# Substitutions in a nanobody against a DUF1810 domain-containing protein

The target is a DUF1810 domain-containing protein.

Target sequence: MDDPFDLERFVQAQAGAYDRALAELRAGEKRSHWMWFVFPQVAGLGSSTMAQRYAISGLSEARAYLAHPVLGPRLRACVDAILDIEGRSAHEVFGAPDDLKLRSSLTLFAQASDEPRFTAALARYFGGEEDPRTLARLRDA

Starting nanobody, numbered sequentially along the chain: QLQLVESGGGLVQAGGSMRLSCAASRNLKKFFTGWHRQAPGKQRELVAKIFAKVTSYADSVKGRFTISRDNTKNTVYLQMNSLKVEDTAVYYCAAVRYRTGITYWGQGTQVTVSS

Backbone model:
């Protein structure tokens, strides 16, 4: 009842994967499958079952995600981990197409928050360019 | 702790140029850095900011001011060209730690543009 967005879906998805995801990011290379639920995107960018399951409906859900006592700190730790990586591009860390999913996710949370870490990661990895597909979805939502 | 010390301010004629420097006491890898200014009787306003080679400028200074950063010298620069009397202000260097949002300020340097 306290979870109008069903953020529990992320908590469950991360339960066996979060520690490994964070360790891989700290090592500078994504090696396993966790992108959809560790760096979630706004709805409408992908058509797969996974993309739809872990899609964020809009800014209200993104803000609730950041305020969530488990998910918020986890996302921040993952963003801080990629900001600590030196000498690697988003493609080298994430591979394709997960590098593009990173840009979309960072754009979403930069729109949901004034916290400088999200815009710092966009600057570090994407020249400060936000994802225009994400911006369009957020304007229409 | 991070200490910031501005230098390079002074008196300049309208149309002239001036370069401000901000020396940091430690490396700036984890910081947004930028320049703010406060004219007499006005609120402090963002002039320019830089992180990871990405820059942003206030509309009033675009095309005239250039921010840059030398991470090997822990120094942030503001090149100010085509100066106007309206640019007269105390200029402050700022650094924002991206994990916490904590902001560190220099003491400011006066820039006076005379006509």
């Amino acid at each position: 009842m306290d979870d109008p967005f069903d953020l529990e879906r992320f908590v469950q998805a991360q339960a066996g994967a979060y520690d490994r995801a964070l360790a891989e990011l700290r090592a500078g290379e994504k090696r396993s499958h966790w992108m959809w639920f560790v760096f979630p995107q706004v709805a409408g960018l992908g058509s797969s079952t996974m993309a739809q399951r872990y899609a964020i409906s809009g800014l209200s859900e993104a803000r609730a995600y950041l305020a969530h006592p488990v998910l918020g700190p986890r996302l921040r730790a993952c963003v801080d981990a990629i900001l600590d990586i030196e000498g690697r591009s988003a493609h080298e860390v994430f591979g394709a197409p997960d590098d593009l999913k990173l840009r979309s996710s960072l754009t979403l949370f930069a729109q949901a928050s004034d916290e400088p870490r999200f815009t710092a990661a966009l600057a570090r990895y994407f020249g400060g360019e936000e994802d225009p597909r994400t911006l369009a979805r957020l304007r229409d939502a | 702790q991070l200490q910031l010390v501005e230098s390079g301010g002074g008196l300049v004629q309208a149309g002239g140029s001036m370069r401000l420097s901000c020396a940091a006491s430690r490396n700036l890898k984890k910081f947004f850095t930028g320049w703010h200014r406060q004219a007499p009787g006005k609120q402090r306003e963002l002039v320019a900011k830089i992180f990871a080679k990405v820059t942003s400028y206030a509309d009033s200074v675009k095309g005239r001011f250039t921010i840059s950063r030398d991470n090997t010298k822990n120094t942030v620069y503001l090149q100010m060209n085509s100066l106007k009397v309206e640019d007269t202000a105390v200029y402050y260097c700022a650094a924002v730690r991206y994990r916490t949002g904590i902001t560190y300020w220099g003491q400011g340097t006066q820039v006076t543009v005379s006509s």

All structures and binding effects here are computed estimates that only experiments could confirm.

## K29G, F51Y and Y98K

This mutant combines K29G in CDR1, F51Y in CDR2 and Y98K in CDR3, and its predicted affinity is far lower. In the starting nanobody, Lys29 forms a salt bridge with target Glu86, and Phe51 rests on target Ala120. Tyr98 lies against the target's Leu83, Pro116 and Ala120 and shares a backbone hydrogen bond with its Arg117.

The mutant cannot be placed reliably on the target. Losing a charge pair or putting lysine on a nonpolar patch could be responsible, but the effects cannot be separated. The starting design remains the incumbent, the best so far.

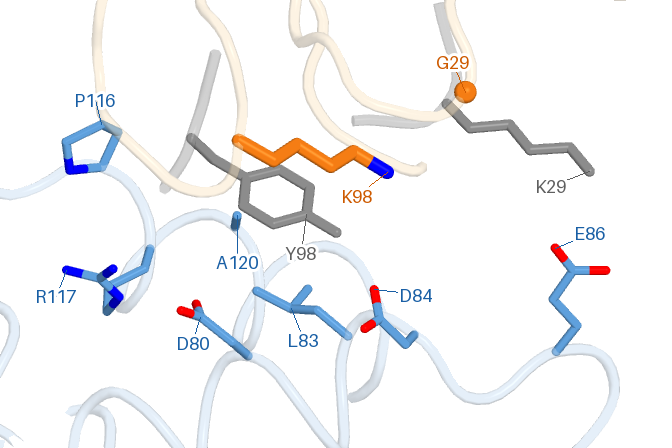
Y98K and K29G are overlaid on the incumbent's pose near target Leu83, Glu86 and Pro116, with old side chains gray, new ones orange and target residues blue. Dashes in these pictures mark polar contacts in a single prediction; a bond that most other predictions lack is treated as absent in the text.

## F32Y, Y98E and R99G

Together, F32Y, Y98E and R99G are predicted to impair binding severely. The incumbent's Phe32, in CDR1, covers target Pro116, Thr119 and Ala120, while its Arg99, in CDR3, pairs with target Asp80 and Asp84. No dependable complex emerges for the mutant. Removing a positive charge and adding a negative one near those aspartates may be unfavorable, although the new hydroxyl at position 32 could also contribute.

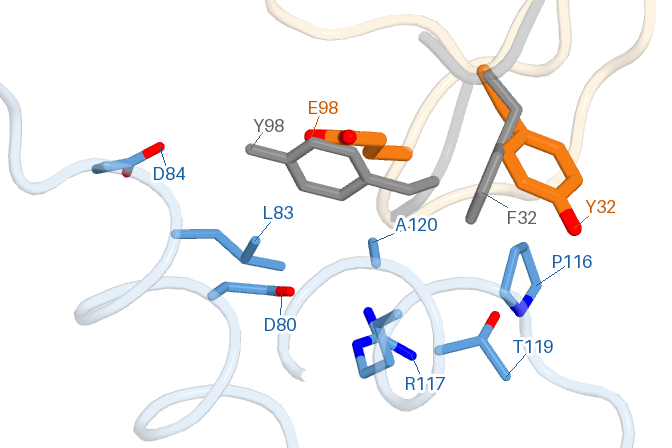
Y98E and F32Y are superimposed on the incumbent's pose beside target Leu83, Pro116, Thr119 and Ala120.

## K29Q, Y98W and R99Q

With K29Q, Y98W and R99Q, predicted affinity is about the same, and the incumbent stays. Gln29 replaces the salt bridge to target Glu86 with a hydrogen bond. Trp98 keeps the tyrosine's contacts and also lies against target Asp80 and Arg117. Gln99 gives up the arginine's salt bridges but still touches Asp80 and keeps the backbone hydrogen bond to Arg117. Either each change is tolerated, or the larger ring offsets the lost charge pairs.

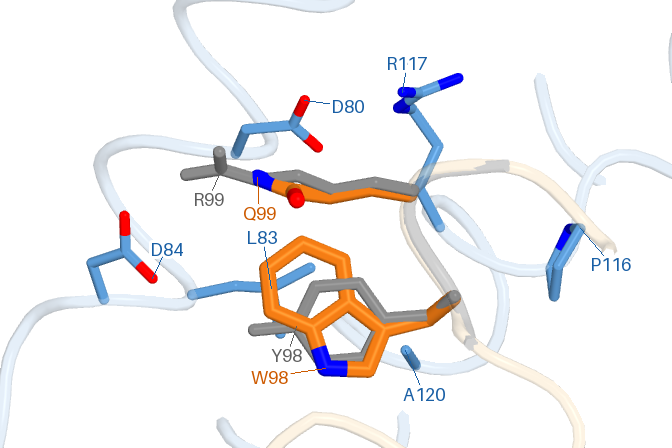
Y98W and R99Q appear with target Asp80, Leu83, Asp84 and Arg117.

## L28I

The CDR1 substitution L28I comes out roughly level in the prediction and is not kept. Neither leucine nor isoleucine makes lasting contact with the target, which may be why moving the side chain's branch point matters little.

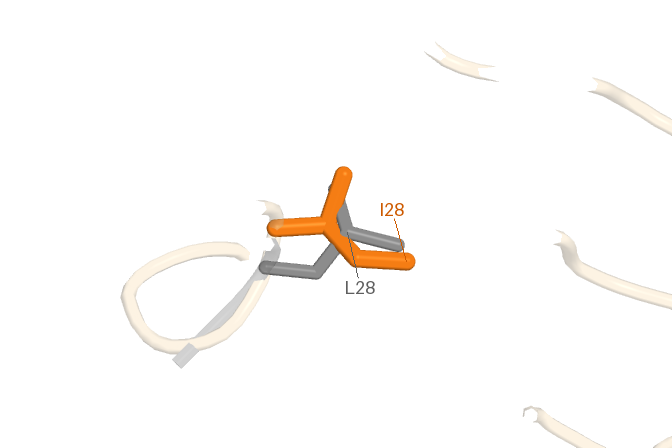
L28I is shown with no target residue close enough to draw.

## A52D

A52D, in CDR2, is predicted to improve binding and gives a new incumbent. The nanobody's Ala52 touches target Ala123, whereas Asp52 lies against target Arg124 and forms a salt bridge with it. The gain plausibly comes from reaching the arginine, although this mutant cannot distinguish the value of contact from that of charge.

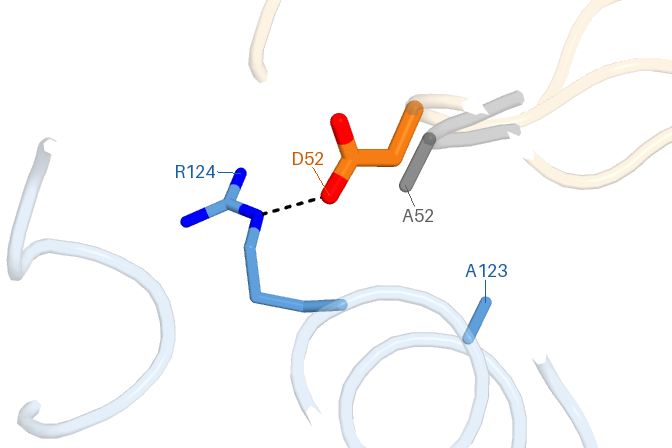
A52D is shown beside target Ala123 and Arg124.

## S56N, R97H and R99S

The mutant carrying S56N, R97H and R99S comes out ahead in the prediction, and all three substitutions are carried forward. Position 56 in CDR2 has no stable target contact before or after, and position 97 in CDR3 only grazes target Pro116 with either side chain.

The visible change is at position 99, where serine replaces the arginine's packing and salt bridge with a hydrogen bond to the same target residue, Asp80. The backbone hydrogen bond to target Arg117 survives. A small polar residue may fit here with less loss of flexibility, but the credit belongs to the three substitutions as a group.

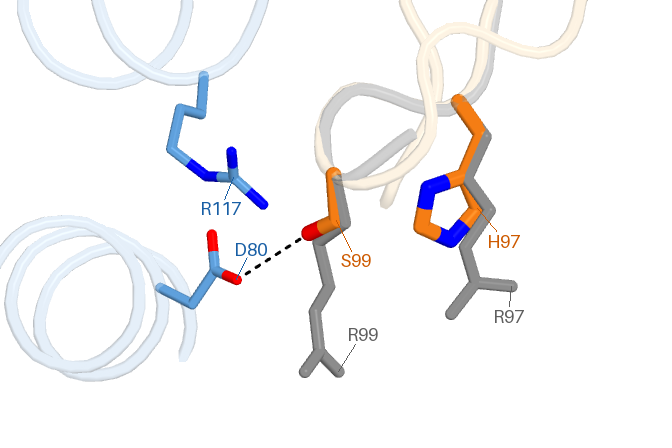
R99S and R97H are drawn with target Asp80 and Arg117.

## Y98F

Predicted affinity is lower with Y98F, so the nanobody keeps Tyr98. Phenylalanine meets the same target residues, Leu83, Pro116 and Ala120, and preserves the backbone hydrogen bond with Arg117. The tyrosine hydroxyl therefore seems useful, although these contacts do not show why.

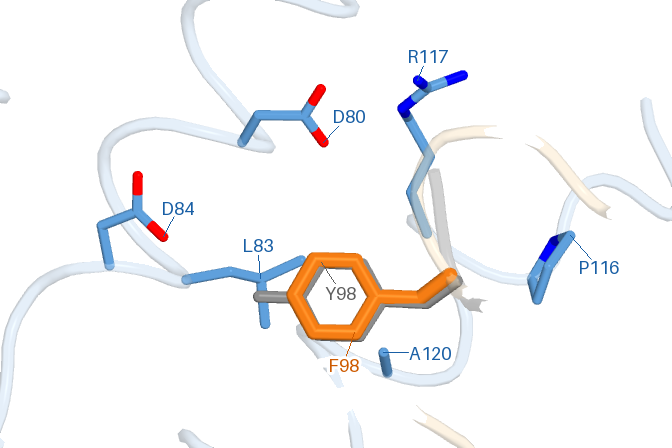
Y98F is shown among target Leu83, Asp84, Pro116, Arg117 and Ala120.

## F51V and Y98R

Pairing F51V with Y98R makes the nanobody much less likely to bind, by the model. The incumbent's Phe51 covers target Ala120 and Ala123, next to the nonpolar patch occupied by its Tyr98. The mutant has no convincing binding orientation. Valine may be too short to reach the alanines and arginine too polar for the patch, and either could account for the loss.

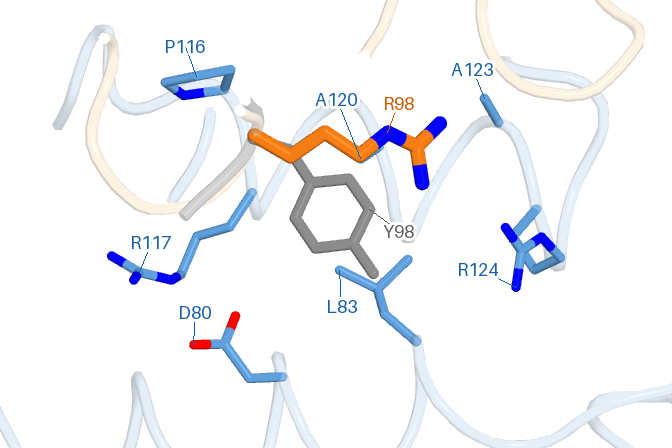
Y98R is overlaid on the incumbent's pose near target Leu83, Pro116, Arg117 and Ala120.

## F51Y

On its own, F51Y is expected to hurt binding, and Phe51 stays. Both rings lie on target Ala120 and Ala123, so the contacts leave the difference unexplained. One possibility is that the added hydroxyl sheds water without finding a partner on this nonpolar surface.

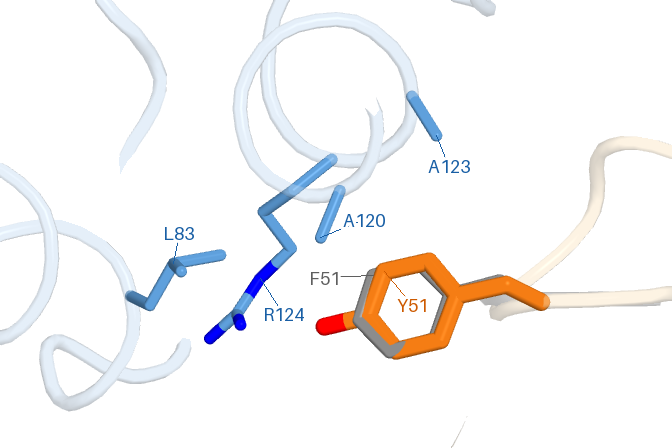
F51Y appears with target Leu83, Ala120, Ala123 and Arg124.

## K30E

The CDR1 charge reversal K30E comes out far behind in the prediction. In the incumbent, Lys30 forms a salt bridge with target Asp84, while the mutant yields no trustworthy complex. Glutamate probably turns that attraction into repulsion. Because it is the only substitution, the loss can be assigned to position 30.

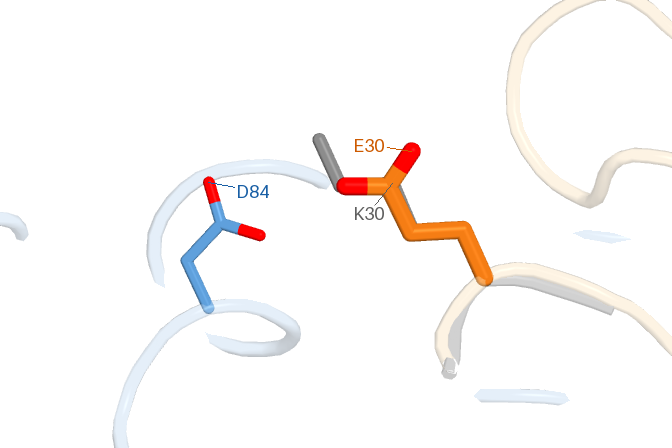
K30E is shown with target Asp84.

## F32L and S99T

F32L with S99T is predicted to impair binding greatly. Where Phe32 spans target Pro116, Thr119 and Ala120, Leu32 reaches only Pro116. Thr99 retains the backbone hydrogen bond to target Arg117 but loses the serine's bond to Asp80. The nanobody's Val96 gains a contact with Pro116, evidently too little to compensate. Both substitutions look conservative, yet each removes an interaction, and their shares of the loss are unknown.

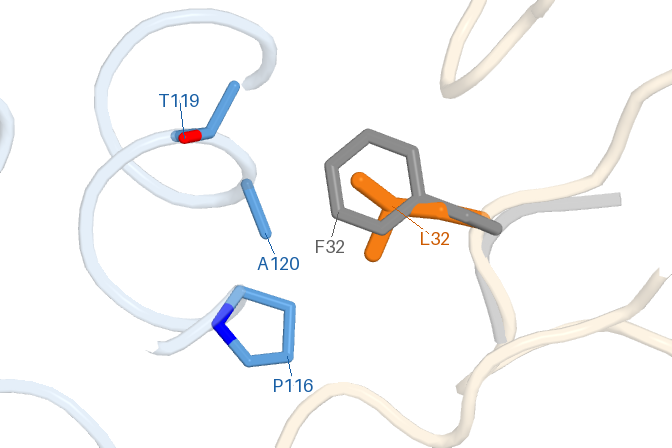
F32L is drawn against target Pro116, Thr119 and Ala120.

## F32T, F51W and V54L

Predicted affinity is much lower for the combination of F32T, F51W and V54L. The incumbent's Phe32 and Phe51 cover the helical target surface from Pro116 to Ala123, and its CDR2 residue Val54 meets Ala123 and the loop residue Gly127. The mutant's placement is too uncertain to give contacts. Shrinking one side chain while enlarging two others may spoil the fit to these small target residues.

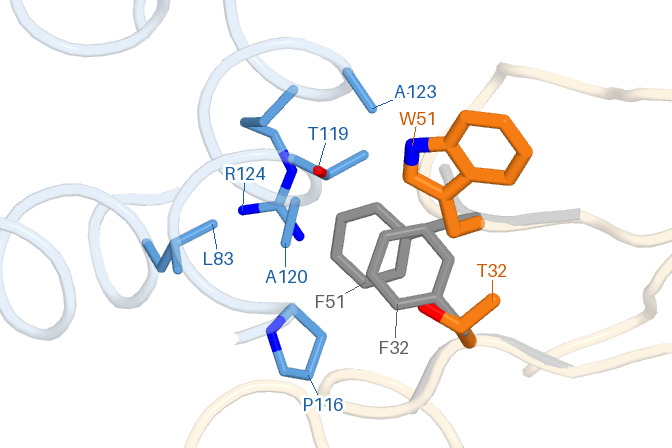
F51W and F32T are superimposed on the incumbent's pose near target Pro116, Thr119, Ala120 and Ala123.

## N56S, H97S and S99R

With N56S, H97S and S99R, the nanobody is less likely to bind, by the model, and the incumbent stands. Position 56 still lacks steady contact, and position 97 still only brushes target Pro116. Arg99 forms salt bridges with target Asp80 and Asp84 in place of the serine's hydrogen bond to Asp80. The result agrees with a preference for Ser99, but the same three positions again change together. Added salt bridges do not guarantee a better prediction.

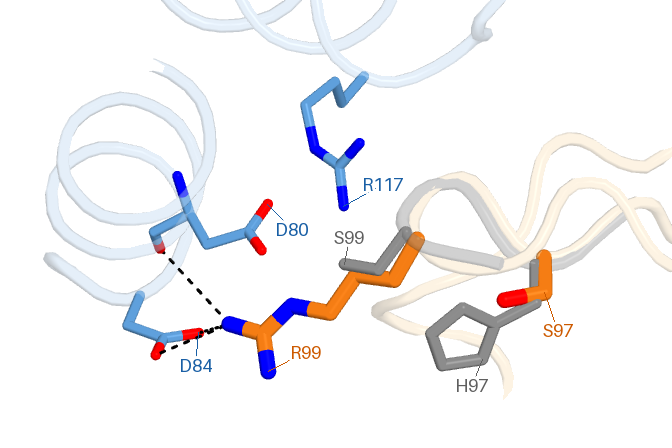
S99R and H97S appear beside target Asp80, Asp84 and Arg117.

## F31Y and G101A

The pair F31Y and G101A is expected to help binding, and this mutant becomes the incumbent. Neither aromatic residue at CDR1 position 31 holds a contact with the target. In CDR3, Gly101 hardly reaches target Pro116, whereas Ala101 sits against it. The added methyl group may fill a small gap or stiffen the loop, although an indirect contribution from Tyr31 cannot be excluded.

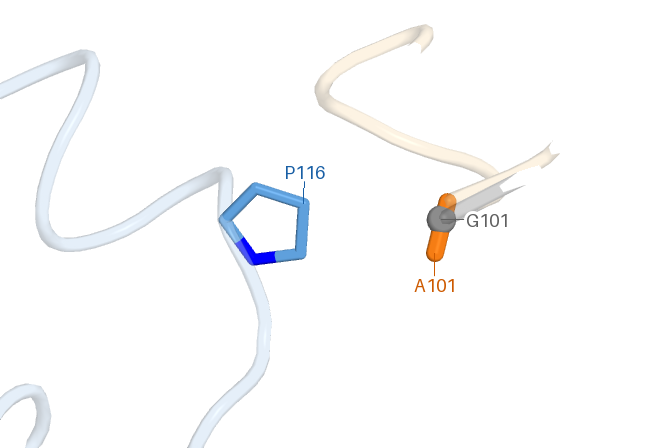
G101A is shown next to target Pro116.

## Y98R and S99G

Combining Y98R and S99G puts the mutant far behind in the prediction. It removes the ring that covers target Leu83, Pro116 and Ala120, along with the serine hydroxyl that bonds to target Asp80, and no reliable complex is found. Every mutant with a charged residue at position 98 fares this way. That suggests a need for an aromatic ring, although each also carries other substitutions.

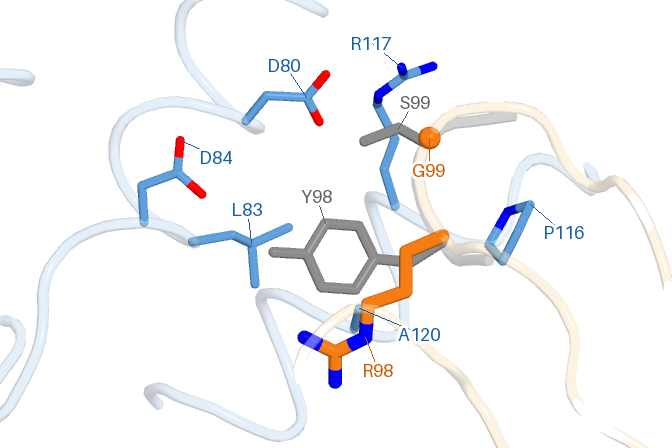
Y98R and S99G are overlaid on the incumbent's pose near target Asp80, Leu83, Pro116 and Arg117.

## L28I, K30R and T55A

L28I, K30R and T55A leave predicted affinity essentially unchanged and are not adopted. Position 28 and CDR2 position 55 make no persistent target contact, while Arg30 preserves the salt bridge with target Asp84. Elsewhere, the nanobody's Phe51 trades target Ala123 for Leu83, and its Tyr98 gains a hydrogen bond to Asp84. Set beside K30E, this suggests that positive charge at position 30 matters more than which side chain supplies it.

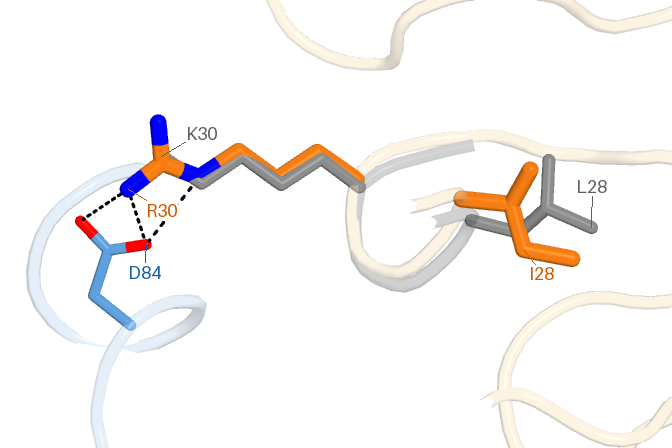
K30R and L28I are drawn with target Asp84.

## D52W

D52W is expected neither to help nor to hurt appreciably, so Asp52 stays. Both side chains lie against target Arg124, and in this incumbent the aspartate no longer shows its salt bridge. The mutant also loses the packing of its Lys29 against target Glu86. Since such different residues perform alike at position 52, contact with Arg124 may matter more than negative charge.

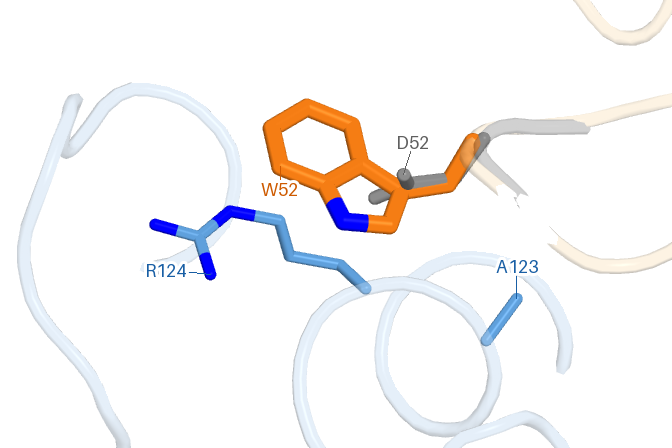
D52W appears beside target Ala123 and Arg124.

## The design with F31Y, A52D, S56N, R97H, R99S and G101A

The best design overall carries these six substitutions. Its predicted affinity is far higher than that of the starting nanobody, and its interface is modelled with confidence.

Final sequence: QLQLVESGGGLVQAGGSMRLSCAASRNLKKYFTGWHRQAPGKQRELVAKIFDKVTNYADSVKGRFTISRDNTKNTVYLQMNSLKVEDTAVYYCAAVHYSTAITYWGQGTQVTVSS

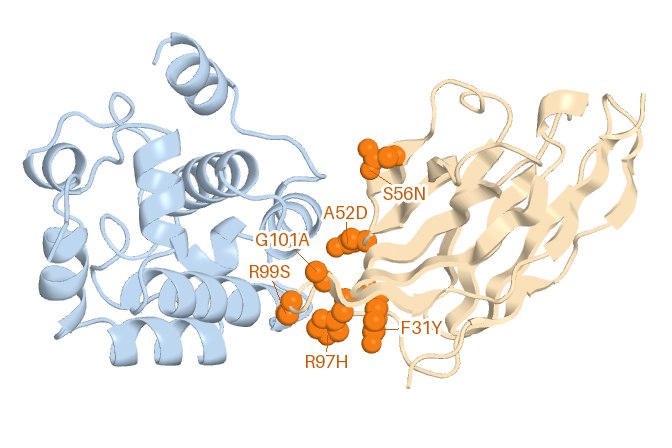
The whole final complex shows the target in pale blue and the nanobody in pale orange, with side chains that differ from the start as orange spheres.

## What the target wants from a binder

The predictions favor aromatic side chains over the target's largely nonpolar helical surface. The nanobody's Tyr98 covers target Leu83, Pro116 and Ala120, its Phe32 covers Pro116, Thr119 and Ala120, and its Phe51 covers Ala120 and Ala123. Single substitutions favor tyrosine over phenylalanine at position 98 and the reverse at position 51, while Trp98 is tolerated in one combination. The smaller Val54 and Ala101 complete this nonpolar face of the binder.

Around it, the predictions favor polar partners for the target's acidic residues: lysine or arginine at binder position 30 for Asp84, lysine or perhaps glutamine at position 29 for Glu86, and serine at position 99 for Asp80. Support for Ser99 and Ala101 comes only from combined substitutions. Position 52 appears to need a side chain that reaches target Arg124, and positions 98 and 99 keep their backbone hydrogen bonds to target Arg117.

The clearest thing to avoid is a negative charge at position 30. Mutants that put a charge at position 98, or remove the ring at position 32 or 51, also fall far behind in the prediction, although always in the company of other substitutions.